The target is an SLH (S-layer homology) domain-containing protein from Paenibacillus, possibly one domain of it. Its site combines a helical face, carrying both hydrophobic and charged side chains, with a neighbouring loop. The binder is an antibody Fv.

Target sequence: MNDPITREQLVVMLMRAADIPAGGETITFTDQGNISSWAREAVDALSGQGIILGDPDGSFQPQKAATRAEAAVTFVRTLEKVKLVQSDM

Starting design: VH: QVQLVQSGAEVKKPGASVKVSCKASGYTFTSYSISWVRQAPGQGLEWMGWIIPKYGLTSYNQKLQGRVTMTTDTSTSTAYMELRSLRSDDTAVYYCARENITGSKPFDYWGQGTLVTVSS VL: DIVMTQSPDSLAVSLGERATINCKSSQSLSFWLSPGNPLTWYQQKPGQPPKLLIYWASTRASGVPDRFSGSGSGTDFTLTISSLQAEDVAVYYCQSEYNFIPTFGQGTKLEIK

Predicted complex (target, then binder):
């Protein structure tokens, strides 16, 4: 069960599931214009929380495939990190 | 006083299965993942897979060809690793190790190891 | 898949001298999600499980003496023992984690000359 999803799809799924607040200092990636309009809020939210770092060249690569295993672990780690931050508030 | 205490040594024949236990104490079991790592005599470390007990989520080293199953019993804070269809090159010390569920720290505590010897 | 290669496979160093162990990954360990560059060093003595020394390339684990330091980024990483002590005789492993899959180097045996 290793059907790929794109990076921007994964990020939208994480924002929906984790109810991640907007805010923080977002990253403007070198390929910002390639991010689909429906994914931009989620990419900004996760970059503002320091969860998205981007690739070394400053790009996000919104269409790059993520494996199913990568998606599952990313989802779990992000959800737990958000819970920790919210409980400290 | 985090501890991971593993079950005792096993001697098995080729084709059999082995199930190693790892009982955790001194921390909230569901706040960490458990990895299994093995080491053949005189050899290096080989990661076998991990389990995240809170979600029942697993990932296995593909080199094991689907012969491994990892489970947990959260009521006893115990992780299990079962390796099936044993071969002589499965002879190794098997370790459990924990990792923070957020990935902020690597394997900070390890079990004492369980020697599994596979011989005809 | 990531291959982690350590050099040398073994070395002998006089007590009080500097020991240097290198670890190279087959590709950049920089990952697009936090944490972005997880490289770990372990110490293993005979009959014992590995012991965490350094994580995130340069962060010393609790209780690890100051003589141990880690450095590097991208593909090239180094463990340094500034003044070798008798108790530092061990096998040292580097470990990457990329795409949530940990990979160990083959190990470096450190002995007293």
């Amino acid at each position: 069960m290793n059907d790929p999803i794109t990076r921007e799809q994964l990020v939208v799924m994480l924002m929906r599931a984790a109810d991640i607040p907007a805010g923080g200092e977002t990253i403007t990636f070198t390929d910002q214009g390639n991010i689909s309009s429906w994914a931009r809020e989620a990419v900004d939210a996760l970059s503002g929380q320091g969860i998205i770092l981007g690739d070394p060249d400053g790009s996000f690569q919104p269409q790059k495939a993520a494996t199913r295993a990568e998606a599952a672990v990313t989802f779990v780690r992000t959800l737990e990190k958000v819970k920790l931050v919210q409980s400290d508030m | 006083q985090v501890q991971l205490v593993q079950s005792g040594a096993e001697v098995k024949k080729p084709g059999a299965s082995v199930k190693v236990s790892c009982k955790a104490s001194g921390y909230t079991f569901t706040s960490y993942s458990i990895s299994w790592v093995r080491q053949a005599p005189g050899q290096g470390l080989e990661w076998m897979g991990w389990i995240i007990p809170k979600y029942g989520l697993t990932s296995y080293n593909q080199k094991l060809q689907g012969r491994v199953t990892m489970t947990t019993d959260t009521s006893t804070s115990t992780a299990y690793m079962e390796l099936r269809s044993l071969r002589s090159d499965d002879t190794a010390v098997y370790y459990c190790a924990r990792e923070n569920i957020t990935g902020s720290k690597p394997f900070d505590y390890w079990g004492q190891g369980t020697l599994v010897t596979v011989s005809s | 898949d990531i291959v982690m290669t350590q050099s040398p496979d073994s070395l002998a160093v006089s007590l009080g001298e500097r020991a240097t162990i290198n670890c190279k990954s087959s590709q950049s360990l920089s990952f697009w999600l936090s944490p972005g560059n997880p490289l770990t060093w372990y110490q293993q003595k005979p009959g014992q499980p590995p012991k965490l020394l350094i994580y995130w390339a340069s962060t010393r684990a609790s209780g690890v003496p100051d003589r141990f330091s880690g450095s590097g980024s991208g593909t090239d990483f180094t463990l340094t023992i500034s003044s070798l002590q008798a108790e530092d005789v061990a096998v040292y492993y580097c470990q990457s984690e990329y795409n949530f899959i940990p990979t160990f180097g083959q190990g470096t045996k450190l002995e007293i000359k």

Binder residues are prefixed H: (heavy) or L: (light) and numbered sequentially along each chain, not by an antibody scheme. Unprefixed residues are the target's. All structures and outcomes are computed, not measured.

## Trial 1

The substitutions are H:Leu57Met + L:Gly36Arg + L:Asn99Leu. H:Leu57 rests on Ala72 and Val76, L:Gly36 grazes Leu53, and L:Asn99 lies against Glu70. The combination is predicted to compromise affinity severely. No reliable pose emerges, so the cause is uncertain, though arginine may crowd a loop that had only glycine there.

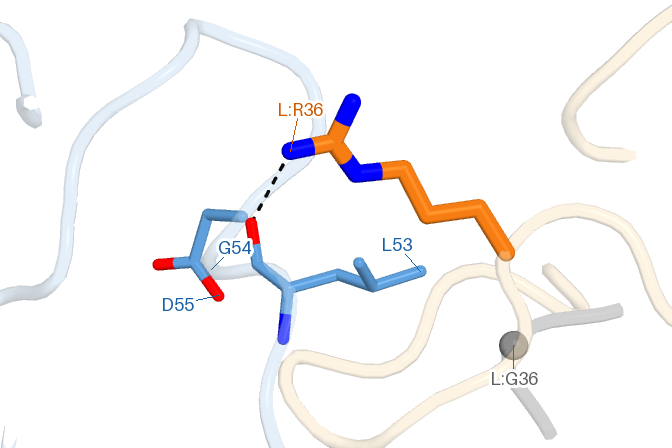
L:Gly36Arg near Leu53, Gly54 and Asp55, with old side chains gray, new ones orange and target residues blue. Each close-up shows one of several predicted models, with close polar atoms joined by dashes; the text follows the consensus of the predictions, so the two can differ.

## Trial 2

Next comes H:Gly103Asn + L:Trp32Phe + L:Ser34Ile. H:Gly103 skims Arg77. L:Trp32 nestles among Arg7, Leu10, Val11, Ile52, Gly54 and Phe60, its backbone hydrogen-bonded to Leu53 and Gly54. L:Ser34 bonds to Ile51's backbone and to Lys81.

Against the starting design, the variant is predicted to bind far more weakly. Its placement is unresolved, but phenylalanine may underfill the tryptophan's pocket, and isoleucine has no hydroxyl to offer.

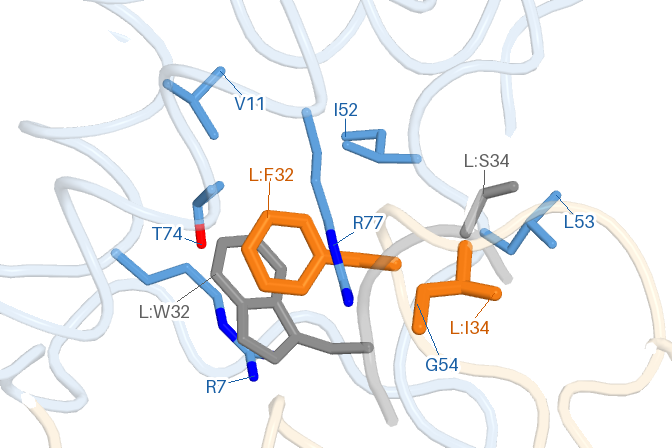
L:Trp32Phe and L:Ser34Ile with target residues including Arg7, Ile52 and Arg77.

## Trial 3

In H:Ser31Asn + H:Ile101Arg, the serine has no stable contact and the isoleucine leans on Glu80. The pair is expected to weaken binding. Arginine might seem a natural partner for Glu80, but no dependable pose results, and contacts cannot explain the loss.

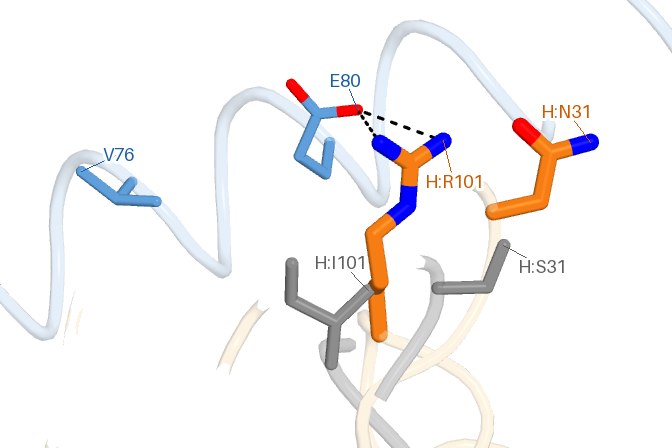
H:Ile101Arg and H:Ser31Asn with Val76 and Glu80.

## Trial 4

L:Leu33Ile + L:Ser34Thr alters two neighbours. The leucine touches Ile51, Ile52 and Thr74, while the serine contacts Ile51, Leu53 and Lys81. With this pair, the binder is predicted to hold the target more firmly, and it becomes the best design so far.

L:Ile33 keeps the leucine's partners and adds Thr78. L:Thr34 retains the backbone bond to Ile51, hydrogen-bonds to Thr78 and rests on Lys81. Nearby, L:Pro35 gains contact with Leu53 and a backbone bond to Lys81, while H:Ile101's backbone bonds to Arg77. The two beta-branched side chains may settle the light-chain loop between the target's loop and helix.

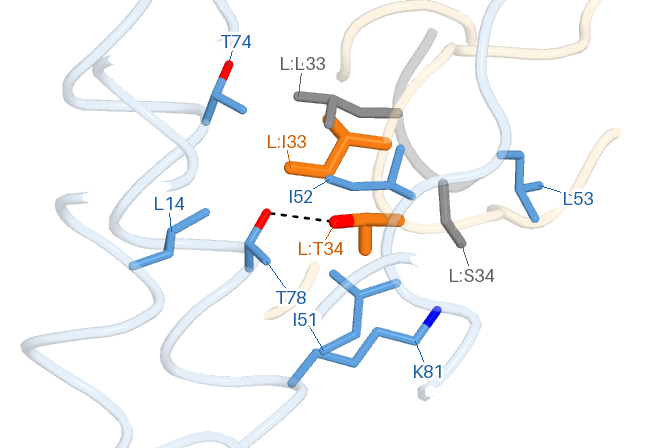
L:Ser34Thr and L:Leu33Ile among target residues including Ile51, Thr78 and Lys81.

## Trial 5

Here the change is H:Tyr55Leu + L:Phe31Val + L:Pro35Asp + L:Phe100Tyr. H:Tyr55 covers Val76 and hydrogen-bonds to Glu80, L:Phe31 brushes Leu53 and Gly54, L:Pro35 meets Leu53 and Lys81, and L:Phe100 lies across Val73, Thr74 and Arg77.

These substitutions sharply compromise predicted affinity, leaving no trustworthy pose. Losing proline's rigidity or pushing a hydroxyl into a packed surface could each contribute.

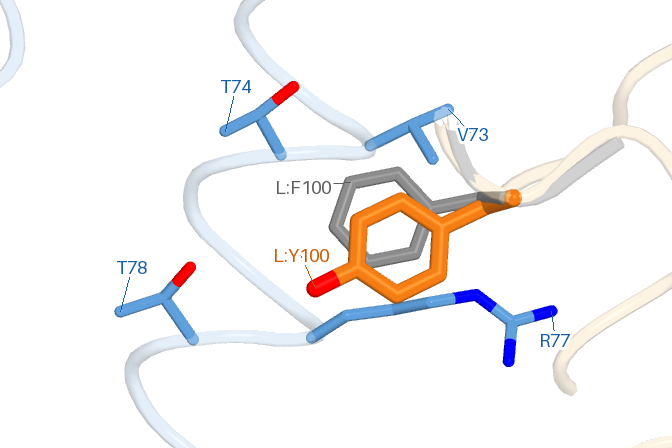
L:Phe100Tyr, laid onto the earlier design's pose, with Val73, Thr74, Arg77 and Thr78.

## Trial 6

H:Tyr55Leu + L:Ser28Ala + L:Asn99Thr replaces the same tyrosine and two residues that only graze Pro56 and Thr74, respectively. Compared with the best design so far, predicted binding is much weaker. The pose is uncertain, but since the other two positions make so little contact, the lost aromatic ring over Val76 is the likeliest cause.

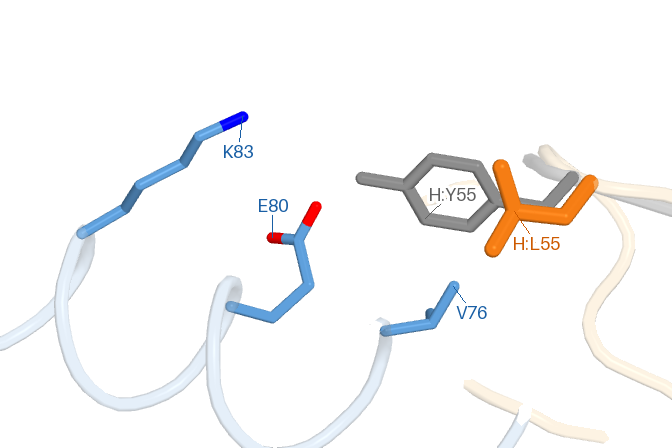
H:Tyr55Leu, laid onto the earlier design's pose, with Val76, Glu80 and Lys83.

## Trial 7

The set is H:Ile101Lys + H:Thr102Asp + L:Trp32Phe + L:Ile33Leu. H:Ile101 touches Arg77 and Glu80, H:Thr102 touches Glu80 and Lys81, L:Trp32 fills its pocket, and L:Ile33 reaches from Ile51 to Thr78.

This is expected to weaken binding greatly, and the complex cannot be modelled reliably. The smaller ring is again a suspect, as is an aspartate placed beside Glu80.

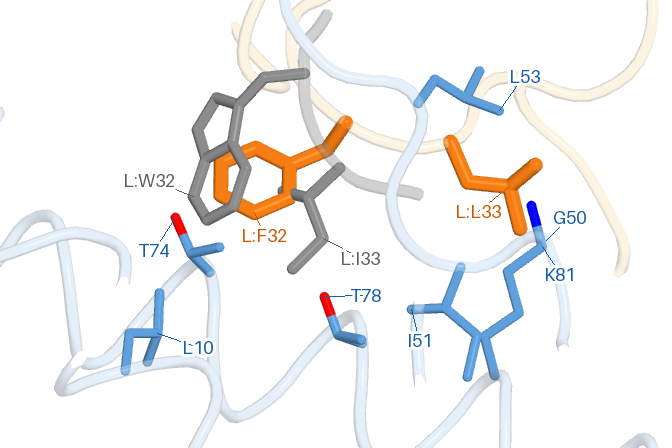
L:Trp32Phe and L:Ile33Leu, laid onto the earlier design's pose, with target residues including Leu10, Ile51 and Thr78.

## Trial 8

H:Ser33Asp + H:Ile101Lys replaces a serine that skims Arg77 and the isoleucine against Glu80. With these charges, the modelled binder holds the target less firmly.

Both form salt bridges, H:Asp33 with Arg77 and H:Lys101 with Glu80. However, the aspartate also sits near Glu80, which loses its contacts with H:Lys54 and H:Thr102 and its hydrogen bond with H:Tyr55. Repulsion and the cost of stripping water from charges may outweigh the new bridges.

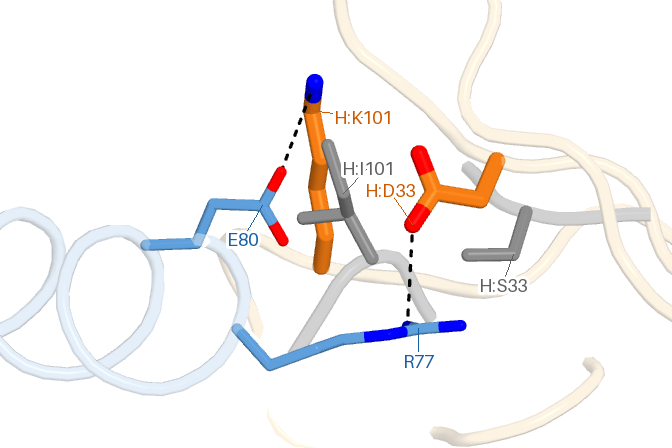
H:Ile101Lys and H:Ser33Asp with Arg77 and Glu80.

## Trial 9

In H:Lys54Ala + L:Pro35Thr, the lysine pairs with Glu80 while lying near Lys83, and the proline engages Leu53 and Lys81. The pair is predicted to compromise affinity heavily.

H:Ala54 makes no lasting contact, L:Thr35 only brushes Lys81, and L:Thr34 loses its hydrogen bond to Thr78. Proline may have been holding this loop in shape, though the salt bridge disappears too.

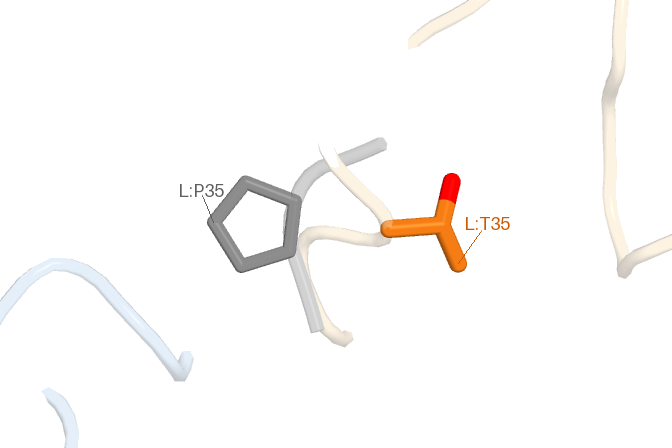
L:Pro35Thr, with the old binder laid onto the new pose and no target residue close enough to draw.

## Trial 10

H:Thr102Leu + H:Gly103Lys + L:Trp32Phe changes the threonine against Glu80 and Lys81, the glycine near Arg77, and the pocket tryptophan. Beside the best design so far, the variant is predicted to bind far more weakly, with no credible pose. All three variants carrying L:Trp32Phe have fared this way, which suggests the larger ring matters, although it is never changed alone.

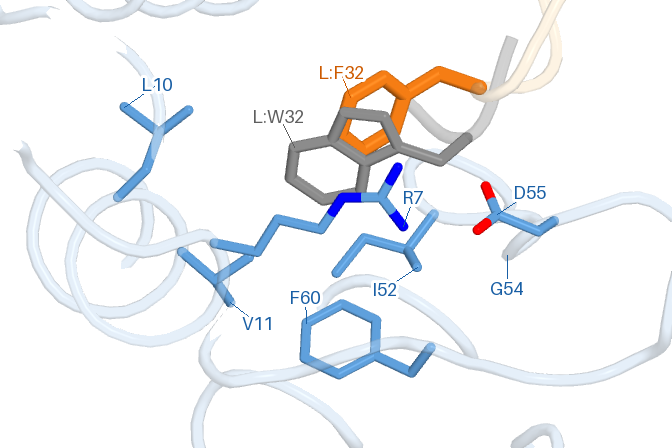
L:Trp32Phe, laid onto the earlier design's pose, with target residues including Arg7, Leu10, Val11 and Phe60.

## Trial 11

The substitutions are H:Ser31Asn + H:Ser33Asn + H:Gly103Tyr + H:Lys105Met. H:Ser33 and H:Gly103 graze Arg77, and the other two have no regular contact. The set is expected to improve binding, and all four are carried forward.

H:Asn33 hydrogen-bonds to Glu80, H:Met105 brushes Arg77, and H:Asn31 and H:Tyr103 find no stable partner. Unlike aspartate, asparagine can approach Glu80 without repulsion, and removing a lysine may suit this region near Arg77. Glu80's bonds to H:Lys54 and H:Tyr55 are lost, as is H:Ile101's to Arg77, so these appear dispensable here.

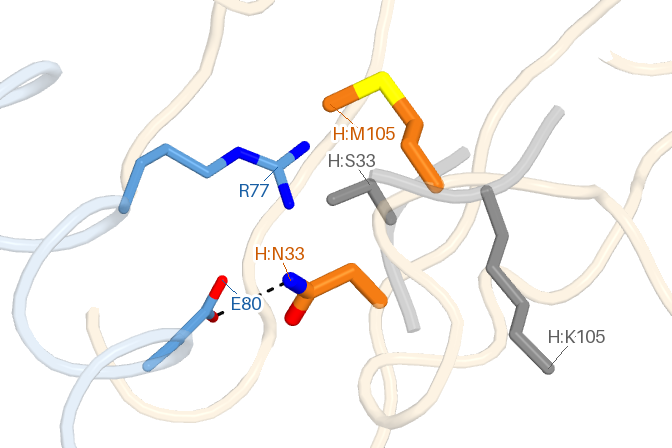
H:Ser33Asn and H:Lys105Met with Arg77 and Glu80.

## Trial 12

In H:Ile101Arg + H:Tyr103Gly + H:Pro106Asp, only the isoleucine has steady contacts, with Glu80 and Leu84. With these changes, the binder is predicted to grip more firmly, becoming the best design so far.

H:Arg101 lies on Leu84 without a salt bridge, the restored H:Gly103 bonds to Lys81 through its backbone, and H:Asp106 has no steady partner. H:Glu99 now sits near Glu80, a possible cost. Glycine and the loss of proline may let the loop resettle. The same arginine was part of a loss in trial 3, so context seems to matter.

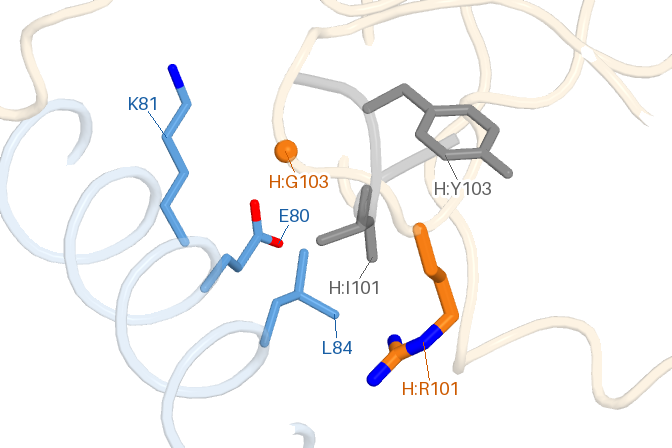
H:Ile101Arg and H:Tyr103Gly with Glu80, Lys81 and Leu84.

## Trial 13

H:Trp50Thr + H:Leu57Phe replaces a tryptophan on Val73 and Arg77 and a leucine on Val73 and Val76. The pair is predicted to leave affinity about unchanged, and is not kept. H:Thr50 loses contact, while H:Phe57 keeps both valines and adds Ala72. One ring may compensate for the other.

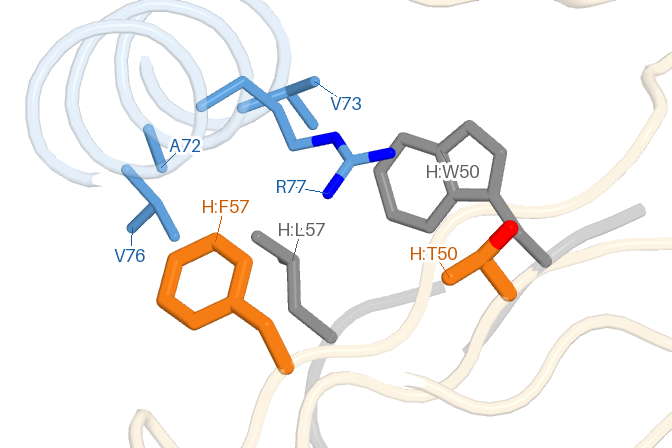
H:Leu57Phe and H:Trp50Thr with Ala72, Val73, Val76 and Arg77.

## Trial 14

Next is H:Asn33Glu + H:Ile52Gln + H:Tyr55Ile + H:Gly103Leu. H:Asn33 bonds to Glu80, H:Ile52 lightly touches Val76, Arg77 and Glu80, H:Tyr55 covers Val76, and H:Gly103 bonds to Lys81.

Relative to the best design so far, predicted binding is much weaker. No pose is reliable, but a carboxylate facing Glu80 and another loss of the tyrosine are plausible causes.

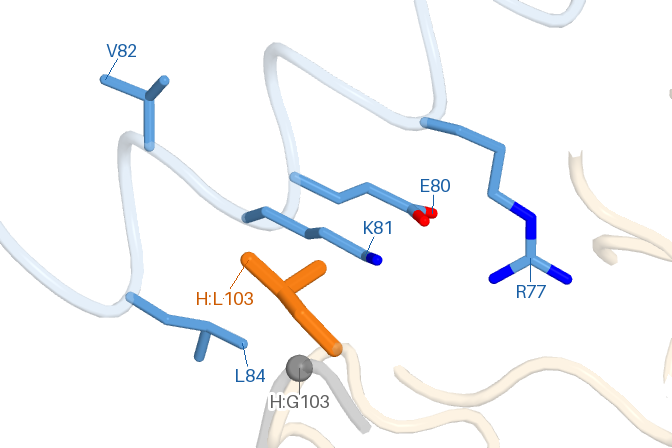
H:Gly103Leu, laid onto the earlier design's pose, with target residues including Glu80, Lys81 and Leu84.

## Trial 15

The set is H:Asn33Asp + H:Ile52Leu + L:Thr34Phe + L:Glu97Thr. The heavy-chain residues lie by Glu80, as before. L:Thr34 fits against Ile51, Thr78 and Lys81, and L:Glu97 now forms a salt bridge with Lys81.

This is expected to weaken binding drastically, and the pose is again unresolved. Aspartate may repel Glu80, phenylalanine may overfill the threonine's niche, and the charge partner for Lys81 is gone.

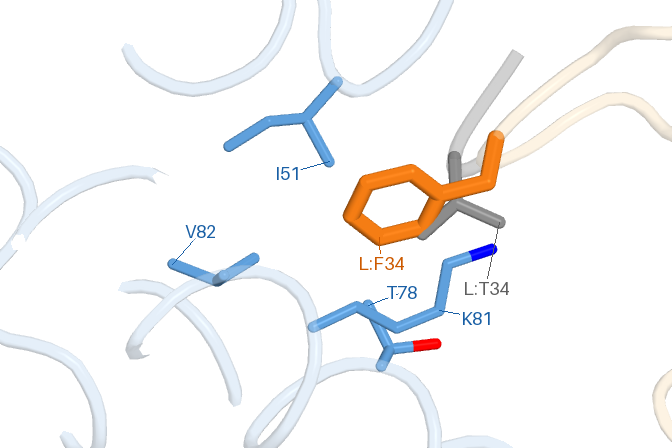
L:Thr34Phe with Ile51, Thr78, Lys81 and Val82.

## What this target wants

The best design overall comes from trial 12 and is predicted to bind far better than the start. It carries H:Ser31Asn + H:Ser33Asn + H:Ile101Arg + H:Lys105Met + H:Pro106Asp + L:Leu33Ile + L:Ser34Thr.

Final design: VH: QVQLVQSGAEVKKPGASVKVSCKASGYTFTNYNISWVRQAPGQGLEWMGWIIPKYGLTSYNQKLQGRVTMTTDTSTSTAYMELRSLRSDDTAVYYCARENRTGSMDFDYWGQGTLVTVSS VL: DIVMTQSPDSLAVSLGERATINCKSSQSLSFWITPGNPLTWYQQKPGQPPKLLIYWASTRASGVPDRFSGSGSGTDFTLTISSLQAEDVAVYYCQSEYNFIPTFGQGTKLEIK

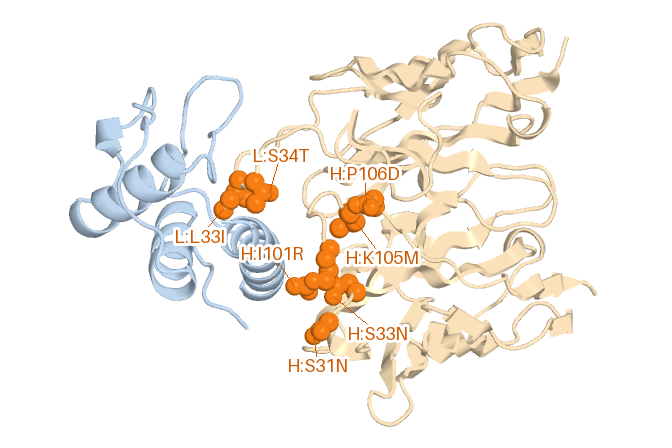
The final complex, target pale blue and binder pale orange, with side chains that differ from the start as orange spheres.

Every trial changes several residues, so advice on single positions is an inference. The predictions favor a light-chain anchor: tryptophan at L:32 filling the pocket by Leu10, Val11 and Phe60, then isoleucine, threonine and proline at L:33 to L:35, fitted between the Ile51 loop and the helix.

Across Val73 and Val76, they favor broad hydrophobic cover from L:Phe100, H:Tyr55 and the H:50 and H:57 pair, where the aromatic ring can sit at either position. Arg77 and Lys81 pair with H:Glu99 and L:Glu97, while Glu80 suits a neutral hydrogen-bond donor at H:33. In the final loop, H:Arg101 covers Leu84 and H:Gly103 offers its backbone to Lys81.

The predictions argue against shrinking L:Trp32, putting a large hydrophobic residue at L:34, replacing L:Pro35, making H:55 aliphatic, or placing an acid at H:33 beside Glu80.